How does an antibody grip a surface where greasy side chains lie among charges of both signs? That is the problem posed by this site on the guanine nucleotide exchange factor MSS4 homolog from Syrphini. Covering its nonpolar groups also takes water from polar neighbours, which then need new partners.

The target sequence is MTESNVETEIAEINFENEISDGKNKNCVRCQFCNSLILSKKQGTYLQPNEVFNLPLIHAKNTVDPSEVETEPIKDFWTVGDVFQFENISVSKPVNNLKYLTCADCEKGPVGYQDLGTHKMCYVALSRVKYDK

The starting antibody Fv is VH: DVQLQESGPSLVKPSQTLSLTCSVTGDSITNDSWSWIRKFPGNRLEYMGYVTQNNNTRYNPSLKSRISITRDTSKNQYYLDLNSVTTEDTATYYCANADLEYWGQGTLVTVSA VL: DIVLTQSPATLSVTPGNSVSLSCRASQSGSGILHWYQQKSHESPRLLIKYTDILESGIPSRFSGSGSGTDFTLSINSVETEDFGMYFCQQQTPSYTTFGGGTKLEIK

Structure prediction before any mutation:
Amino acid sequence: MTESNVETEIAEINFENEISDGKNKNCVRCQFCNSLILSKKQGTYLQPNEVFNLPLIHAKNTVDPSEVETEPIKDFWTVGDVFQFENISVSKPVNNLKYLTCADCEKGPVGYQDLGTHKMCYVALSRVKYDK
Amino acid sequence: DVQLQESGPSLVKPSQTLSLTCSVTGDSITNDSWSWIRKFPGNRLEYMGYVTQNNNTRYNPSLKSRISITRDTSKNQYYLDLNSVTTEDTATYYCANADLEYWGQGTLVTVSA
Amino acid sequence: DIVLTQSPATLSVTPGNSVSLSCRASQSGSGILHWYQQKSHESPRLLIKYTDILESGIPSRFSGSGSGTDFTLSINSVETEDFGMYFCQQQTPSYTTFGGGTKLEIK
């Protein structure tokens, strides 16, 4: 219990080491199958004014969004649209959003796409891992 | 009102490079990803590839050694170059955004000696 | 790569009757499957997105269904303006694939 909180706090501190000139220093990968999601420098770091309540990890297409538990996320890689990813899949639209999942193992969400403006995609830094 | 219009030659000789231009109006090409699609005489559609907002490209593997998609943001245009064409490249060529929401009218290119 | 197989290749129908067009994927994909209509000398027009979501401006006689590898476009009470080619299309992270098409023609 206590050790997982410490590891979470240390991982949040280590996010600074993954950011170089506002972009992902290293390749971004799926936590579960290691599939490449973003090549180096393809994502732009953003901490939005308000946290985003992202659904907990689940298999794609298995839950009603109104009944799924969420967690607040504040650290994101922004990507201009889905075509800039190496491996990502999207959900059907839900409340003007689409959720992003790993295209290979279909686990996620790792982030979301905002349909309200310009198809911008947001990948949670805590929902992915990095090359080192 | 995003509009796309293809331009280029209607006839190309075998072994030459097919070069087409897509002119985009109604939005800046830096705001989307842009693609080329072709339709063969038998009505088969083939997605050829795209160029992203940040100027990265991805090509259909069957064309990878012959295809180049580039853009010129100052002219609001993007381009298709297909090298070493054969008669099997005779098709109607379409430009479209990568999501295939907006399409040009199409231009027939015939590859013939 | 995913291969999309559409059947039948040609479907003859009397206006007023209903039809279903099949699209089968060679393997289960990301689930992004769209349907397009193309009439002679026109560009493709999006009809159905994400398997079953009707595109704005498309008549409600069109509908989509399916999951996994099997997808269907249904046209309830075909009208004379519906004749033409129909394509399914699936997106992958690497590129987009089209089916071979179904020609809908007057019986």
């Amino acid at each position: 219990m206590t050790e997982s909180n410490v590891e979470t706090e240390i991982a949040e501190i280590n996010f600074e080491n993954e950011i170089s000139d506002g972009k992902n220093k290293n390749c971004v990968r799926c936590q579960f199958c290691n599939s490449l999601i973003l090549s180096k420098k393809q994502g732009t770091y953003l901490q939005p004014n308000e946290v985003f309540n992202l659904p907990l990890i689940h298999a794609k297409n298995t839950v009603d969004p109104s009944e799924v538990e969420t967690e607040p996320i504040k650290d994101f890689w922004t990507v201009g649209d889905v075509f800039q990813f190496e491996n990502i899949s999207v959900s059907k639209p839900v409340n003007n959003l689409k959720y992003l999942t790993c295209a290979d193992c279909e686990k996620g969400p790792v982030g979301y796409q905002d349909l309200g403006t310009h198809k911008m995609c947001y990948v949670a830094l805590s929902r992915v891992k990095y090359d080192k | 009102d995003v509009q796309l219009q293809e331009s280029g030659p209607s006839l190309v000789k075998p072994s030459q490079t097919l070069s087409l231009t897509c002119s985009v109006t109604g939005d800046s090409i830096t705001n989307d990803s842009w693609s080329w699609i072709r339709k063969f005489p038998g009505n088969r559609l083939e997605y050829m590839g795209y160029v992203t907002q940040n100027n990265n490209t991805r090509y259909n593997p069957s064309l990878k050694s012959r295809i180049s998609i580039t853009r010129d943001t100052s002219k609001n245009q993007y381009y298709l170059d297909l090298n070493s064409v054969t008669t099997e490249d005779t098709a109607t060529y379409y430009c479209a955004n990568a999501d295939l929401e907006y399409w040009g009218q199409g231009t027939l290119v015939t590859v013939s000696a | 790569d995913i291969v999309l197989t559409q059947s039948p290749a040609t479907l003859s129908v009397t206006p007023g009757n209903s039809v279903s067009l099949s699209c089968r994927a060679s393997q289960s994909g990301s689930g992004i499957l769209h349907w397009y209509q193309q009439k002679s000398h026109e560009s493709p027009r999006l009809l159905i997105k994400y398997t079953d979501i009707l595109e704005s401006g498309i008549p409600s006689r069109f509908s989509g269904s399916g999951s996994g590898t099997d997808f269907t476009l249904s046209i309830n009470s075909v009208e004379t303006e519906d004749f033409g080619m129909y394509f399914c299309q699936q997106q992958t992270p690497s590129y987009t694939t089209f089916g071979g098409g179904t020609k809908l023609e007057i019986k």

Residues are numbered sequentially along each chain. Every structure and every effect on binding here is computed rather than measured. Each mutant is compared with the template, the best design so far.

Is a mutant with leucine in place of heavy-chain Ser33 predicted to bind the target more strongly? No, it appears to bind far more weakly. In CDR-H1, serine hydrogen-bonds to target Asp81 and rests against target Phe83. The mutant cannot be placed reliably, plausibly because leucine adds bulk and lacks the bonding hydroxyl.

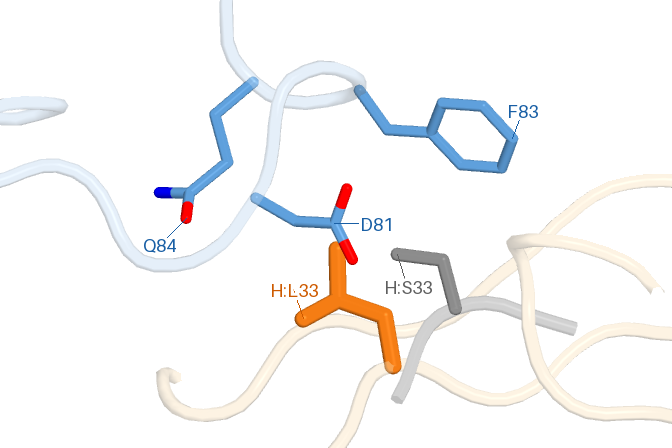
Leucine (orange) in place of heavy-chain Ser33 (gray), with target Asp81, Phe83 and Gln84 (blue). Each close-up shows one of several predicted models, with close polar atoms joined by dashes; only those that persist from model to model count as bonds in the text.

What happens to binding with glycine in place of heavy-chain Gln53 and arginine in place of light-chain Ser30? It is predicted to improve, and both substitutions enter the template. Glycine gives up a CDR-H2 contact with target Gly80. Serine in CDR-L1 only grazes target Ser89, whereas arginine also brushes Ala103 and Glu106. Charge attraction may help, but neither substitution is tested alone.

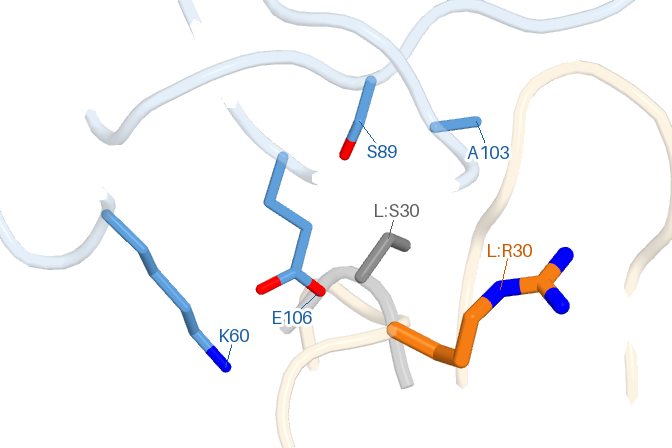
Arginine in place of light-chain Ser30, with target Ser89, Ala103 and Glu106.

With methionine in place of light-chain Tyr50, would the complex be more or less stable? Far less stable, in the prediction. This CDR-L2 tyrosine lies against target Lys92, Pro93 and Lys98, hydrogen-bonding to the last. Methionine has neither ring nor hydroxyl, but without a dependable structure the cause remains open.

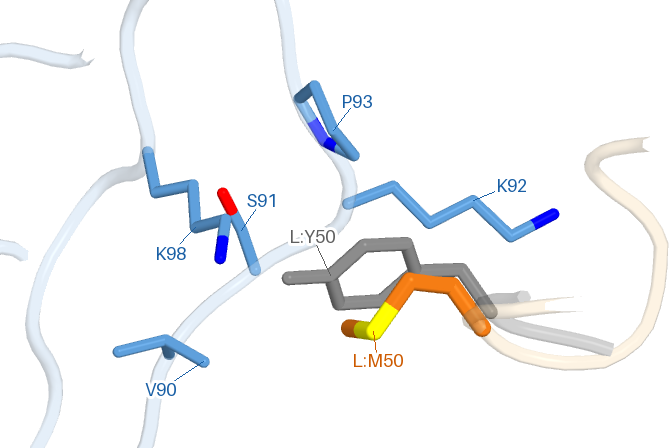
Methionine in place of light-chain Tyr50, overlaid on the template's pose, with target Lys92, Pro93 and Lys98.

Is tryptophan in place of heavy-chain Tyr50 predicted to strengthen binding? No, binding appears much weaker. This tyrosine, in CDR-H2, both presses against target Phe83 and hydrogen-bonds to its backbone. No trustworthy arrangement emerges for the mutant, perhaps because the larger ring fits poorly.

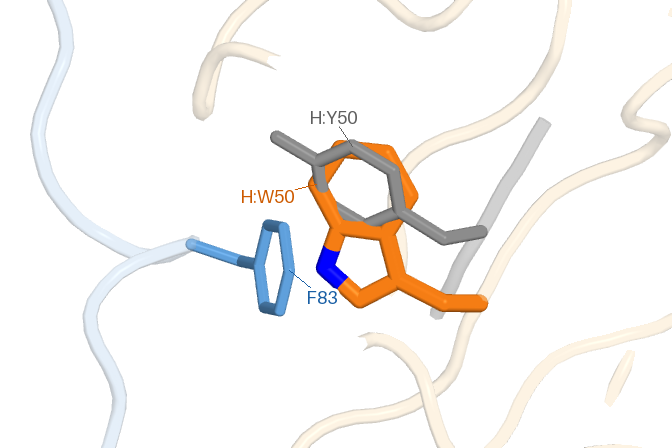
Tryptophan in place of heavy-chain Tyr50, with target Phe83.

What happens if we put alanine, aspartate and lysine in place of heavy-chain Gly53, Asn54 and Arg58, and arginine in place of light-chain Ile53? Predicted binding gets far weaker. In the template, the asparagine hydrogen-bonds to target Gln84 and the heavy-chain arginine pairs with target Glu86, while the other two make little contact. Disturbing those polar links could be responsible, though the mutant's placement is too uncertain to tell.

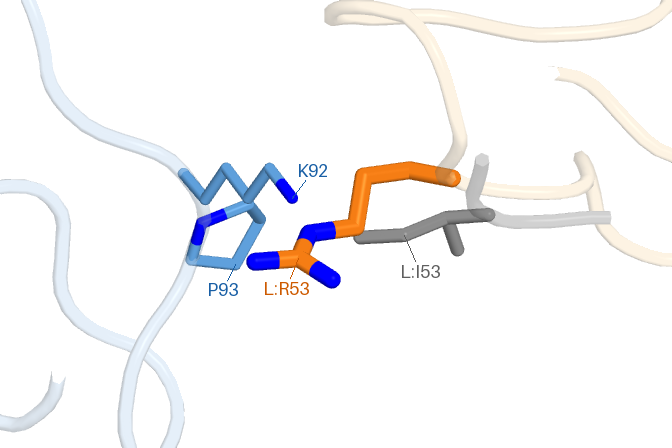
Arginine in place of light-chain Ile53, overlaid on the template's pose, with target Lys92 and Pro93.

Would isoleucine in place of light-chain Asp52 make the complex more or less stable? Much less stable, as modelled, with no clear binding arrangement. The CDR-L2 aspartate forms a salt bridge with target Lys92, so a hydrocarbon here probably deprives that lysine of its counter-charge.

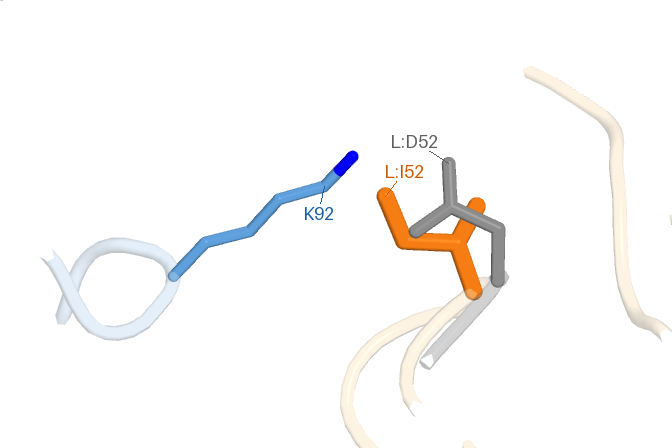
Isoleucine in place of light-chain Asp52, overlaid on the template's pose, with target Lys92.

Is stronger binding predicted with glutamate, tryptophan and asparagine in place of heavy-chain Asp32, Tyr50 and Asp99, plus serine in place of light-chain Pro93? No, it appears far weaker. The antibody shifts, and serine gains hydrogen bonds to the target backbone at Phe85, Asn87 and Ile88. However, the tyrosine's bond to target Phe83 disappears, as do the salt bridges from heavy-chain positions 32, 99 and 101 to target Lys119. The losses seem to outweigh the gains.

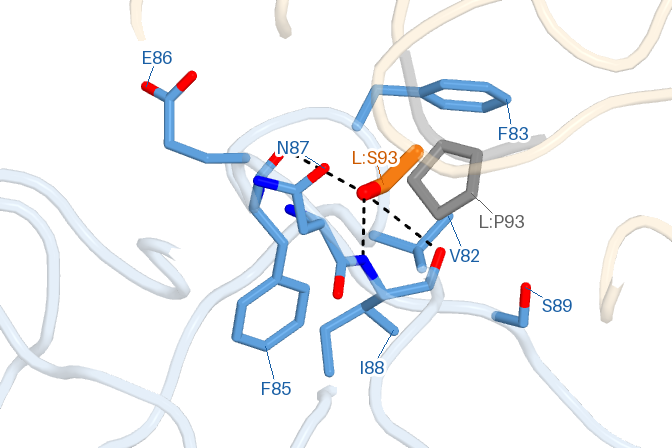
Serine in place of light-chain Pro93, with target Phe85, Asn87 and Ile88.

What happens with isoleucine in place of heavy-chain Asp99 and glutamine in place of light-chain Asp52? Computed binding falls sharply. These aspartates pair with target Lys119 and Lys92, respectively, and both replacements are neutral. Lost charge pairing is a likely cause, although the mutant gives no reliable structure to inspect.

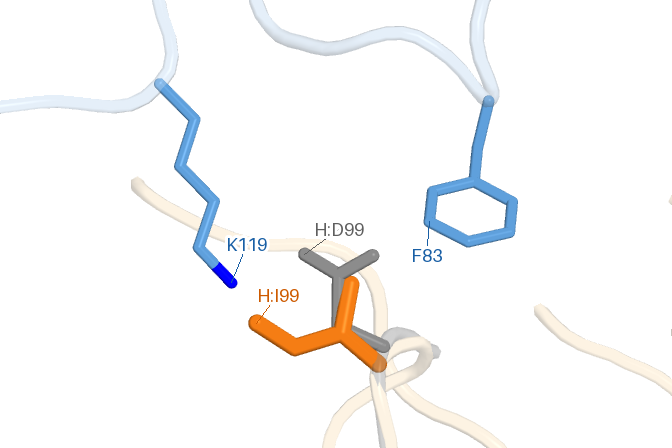
Isoleucine in place of heavy-chain Asp99, overlaid on the template's pose, with target Phe83 and Lys119.

Would the complex be more or less stable with glutamate in place of heavy-chain Asp99 and arginine in place of light-chain Ile32? Far less stable, by prediction. Glutamate keeps the CDR-H3 charge yet loses the bridge to target Lys119, lying against Val82 and Phe83. Arginine trades isoleucine's contact with target Val90 for a bond to the Glu86 backbone. The antibody moves, and heavy-chain Ser33 loses its bonds to target Asp81. Either substitution could drive that rearrangement.

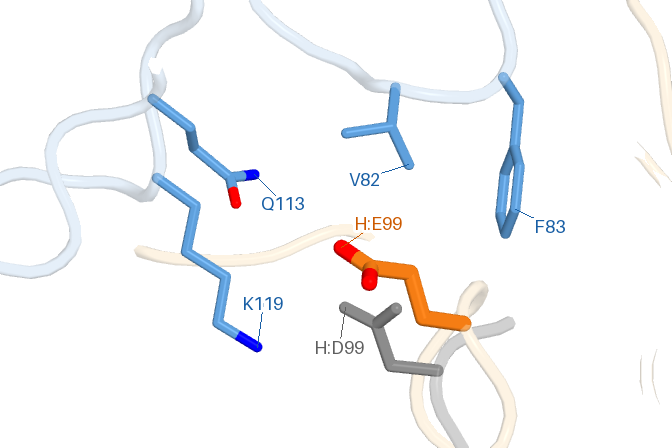
Glutamate in place of heavy-chain Asp99, with target Val82, Phe83 and Lys119.

Is a mutant with arginine in place of light-chain Ser94 predicted to bind more strongly? Yes, it appears to, and it becomes the template. The CDR-L3 serine scarcely reaches target Glu86, while arginine hydrogen-bonds to target Asn87. Its length and positive charge probably suit this polar, acidic loop.

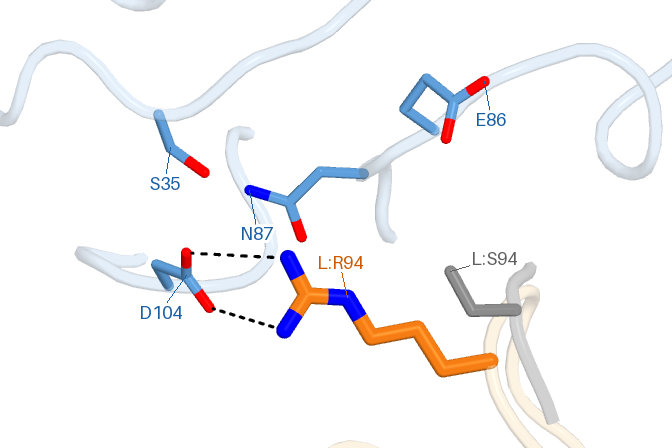
Arginine in place of light-chain Ser94, with target Glu86, Asn87 and Asp104.

What happens if we go with phenylalanine and glutamine in place of heavy-chain Tyr50 and Glu101? Predicted binding is roughly unchanged, so the template stays. Phenylalanine still leans on target Phe83 without the backbone hydrogen bond, and glutamine gives up a salt bridge to target Lys119. Neither bond seems essential here, which suggests that the ring's fit matters more than its hydroxyl.

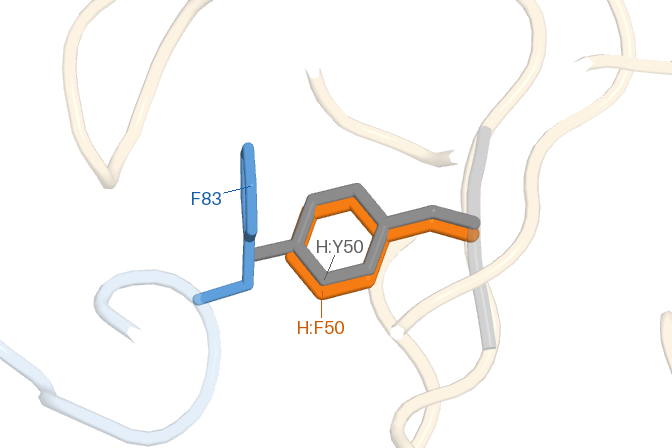
Phenylalanine in place of heavy-chain Tyr50, with target Phe83.

With glutamate and tyrosine in place of heavy-chain Asp32 and Asp99, and glycine and valine in place of light-chain Arg30 and Thr51, would the complex be more or less stable? Less stable, as computed. Tyrosine gains hydrogen bonds to target Gln113 and the Val82 backbone, but both aspartates' bridges to target Lys119 vanish. So do arginine's links to target Ala103 and Asp104, while valine makes no lasting contact. The new bonds apparently cannot repay the lost charge pairs.

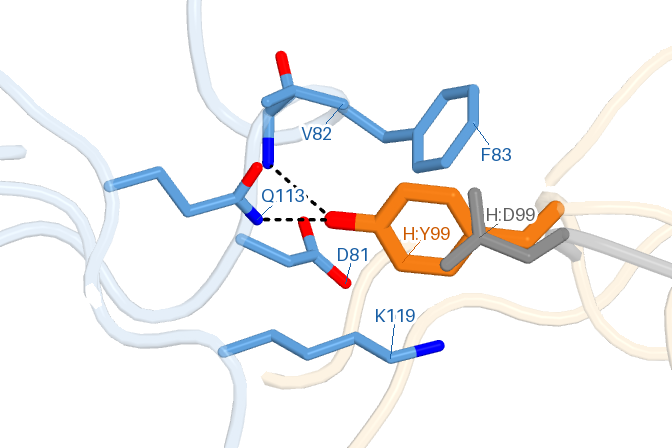
Tyrosine in place of heavy-chain Asp99, with target Val82, Phe83, Gln113 and Lys119.

Is methionine in place of light-chain Tyr50 predicted to strengthen binding in the current template? No, it appears comparable and is not adopted. Methionine gives up target Pro93 and Lys98 but settles against Val90 and Lys92. Only light-chain Arg94 distinguishes this mutant from the earlier methionine one, so an extra anchor elsewhere may make the tyrosine dispensable.

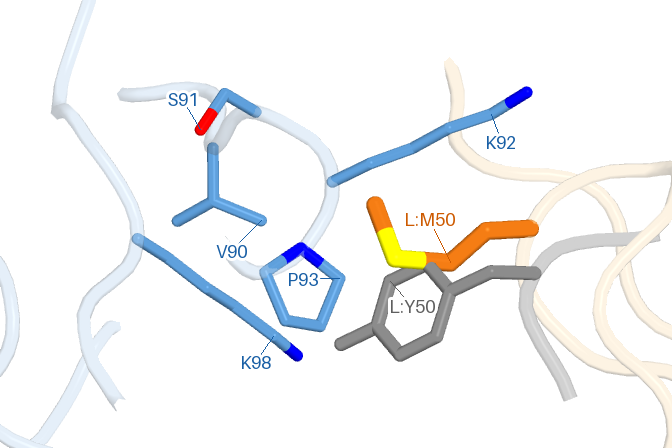
Methionine in place of light-chain Tyr50, with target Val90, Lys92, Pro93 and Lys98.

What happens with leucine, proline and glutamine in place of heavy-chain Ser33, Gly53 and Asp99, plus lysine in place of light-chain Arg94? Modelled binding gets much weaker. Side chains that bond to target Asp81, Lys119 and Asn87 all change at once, and no convincing complex results. The leucine, already damaging alone, is one suspect.

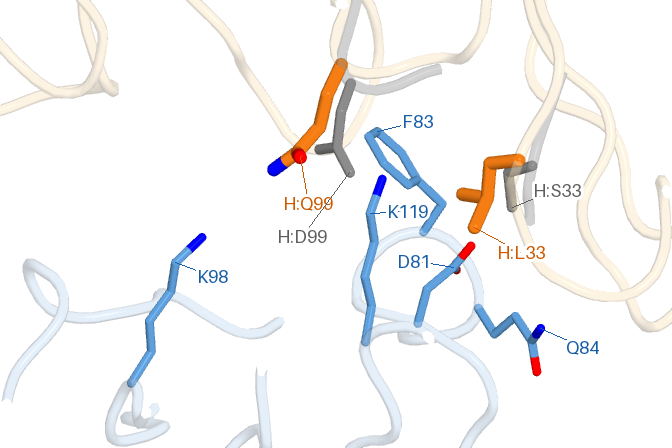
Leucine and glutamine in place of heavy-chain Ser33 and Asp99, overlaid on the template's pose, with target Asp81, Phe83 and Lys119.

Would asparagine in place of light-chain Arg30 leave the complex more or less stable? About equally stable, in the prediction, and arginine stays. Arginine bonds to the target's Ala103 backbone and pairs with Asp104, whereas asparagine bonds to target Ser89 and, through backbone, Glu106. One set of polar contacts seems to stand in for the other.

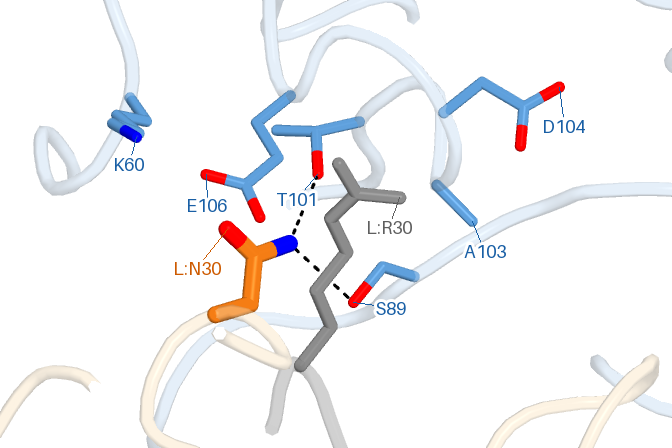
Asparagine in place of light-chain Arg30, with target Ser89, Ala103, Asp104 and Glu106.

Is stronger binding predicted with glutamate in place of heavy-chain Asp32, and aspartate, leucine and methionine in place of light-chain Gly31, Ile32 and Tyr50? Yes, it appears stronger, and all four are kept. Light-chain positions 31 and 32, which lack steady contacts in the template, now engage: aspartate hydrogen-bonds to target Ser89 and leucine meets target Lys92. Methionine again covers target Val90 and Lys92. Glutamate loses a bridge to target Lys119 but may ease repulsion from target Asp81. The individual contributions cannot be separated.

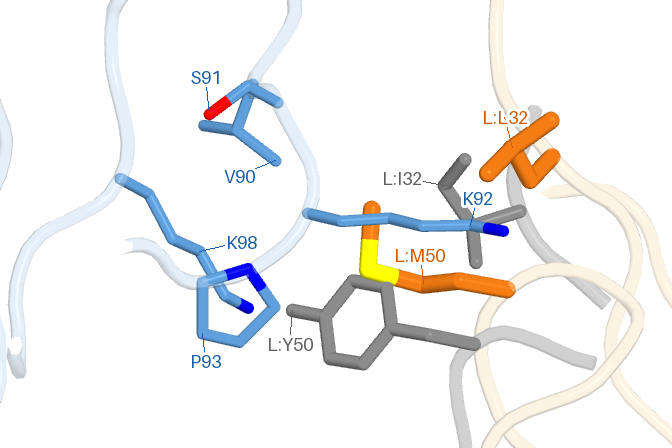
Methionine and leucine in place of light-chain Tyr50 and Ile32, with target Val90, Lys92 and Lys98.

This mutant is the best overall and is predicted to bind far better than the starting antibody. Its sequence is VH: DVQLQESGPSLVKPSQTLSLTCSVTGDSITNESWSWIRKFPGNRLEYMGYVTGNNNTRYNPSLKSRISITRDTSKNQYYLDLNSVTTEDTATYYCANADLEYWGQGTLVTVSA VL: DIVLTQSPATLSVTPGNSVSLSCRASQSGRDLLHWYQQKSHESPRLLIKMTDILESGIPSRFSGSGSGTDFTLSINSVETEDFGMYFCQQQTPRYTTFGGGTKLEIK

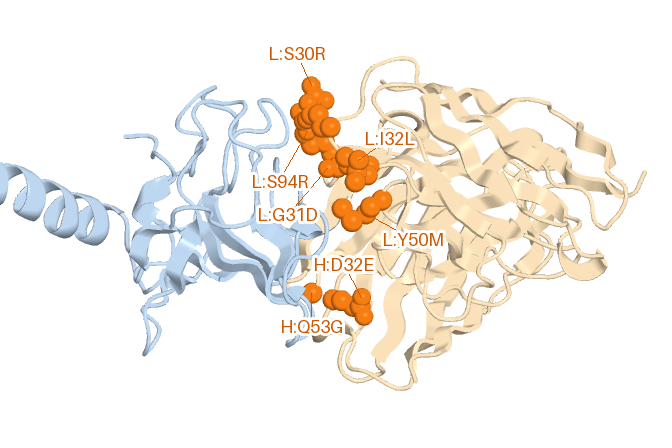
The final complex, with the target pale blue, the antibody pale orange and side chains that differ from the start as orange spheres.

What, then, does this target want? The predictions favor a close fit around its Phe83, with a small hydrogen-bonding serine at heavy-chain 33 and tyrosine or phenylalanine at heavy-chain 50. They favor aspartates at heavy-chain 99 and light-chain 52, facing target Lys119 and Lys92, although the former is only ever changed alongside other residues. The same caution applies to keeping heavy-chain Asn54 and Arg58.

Around that core, they favor arginine at light-chain 94, reaching target Asn87 and Asp104, and a polar side chain at light-chain 30. Light-chain Asp31, Leu32 and Met50 are favored as a group with heavy-chain Glu32. They argue against crowding target Phe83 with leucine or tryptophan, against replacing heavy-chain Asp99 or light-chain Asp52, and against gaining new hydrogen bonds at the cost of shifting the whole interface.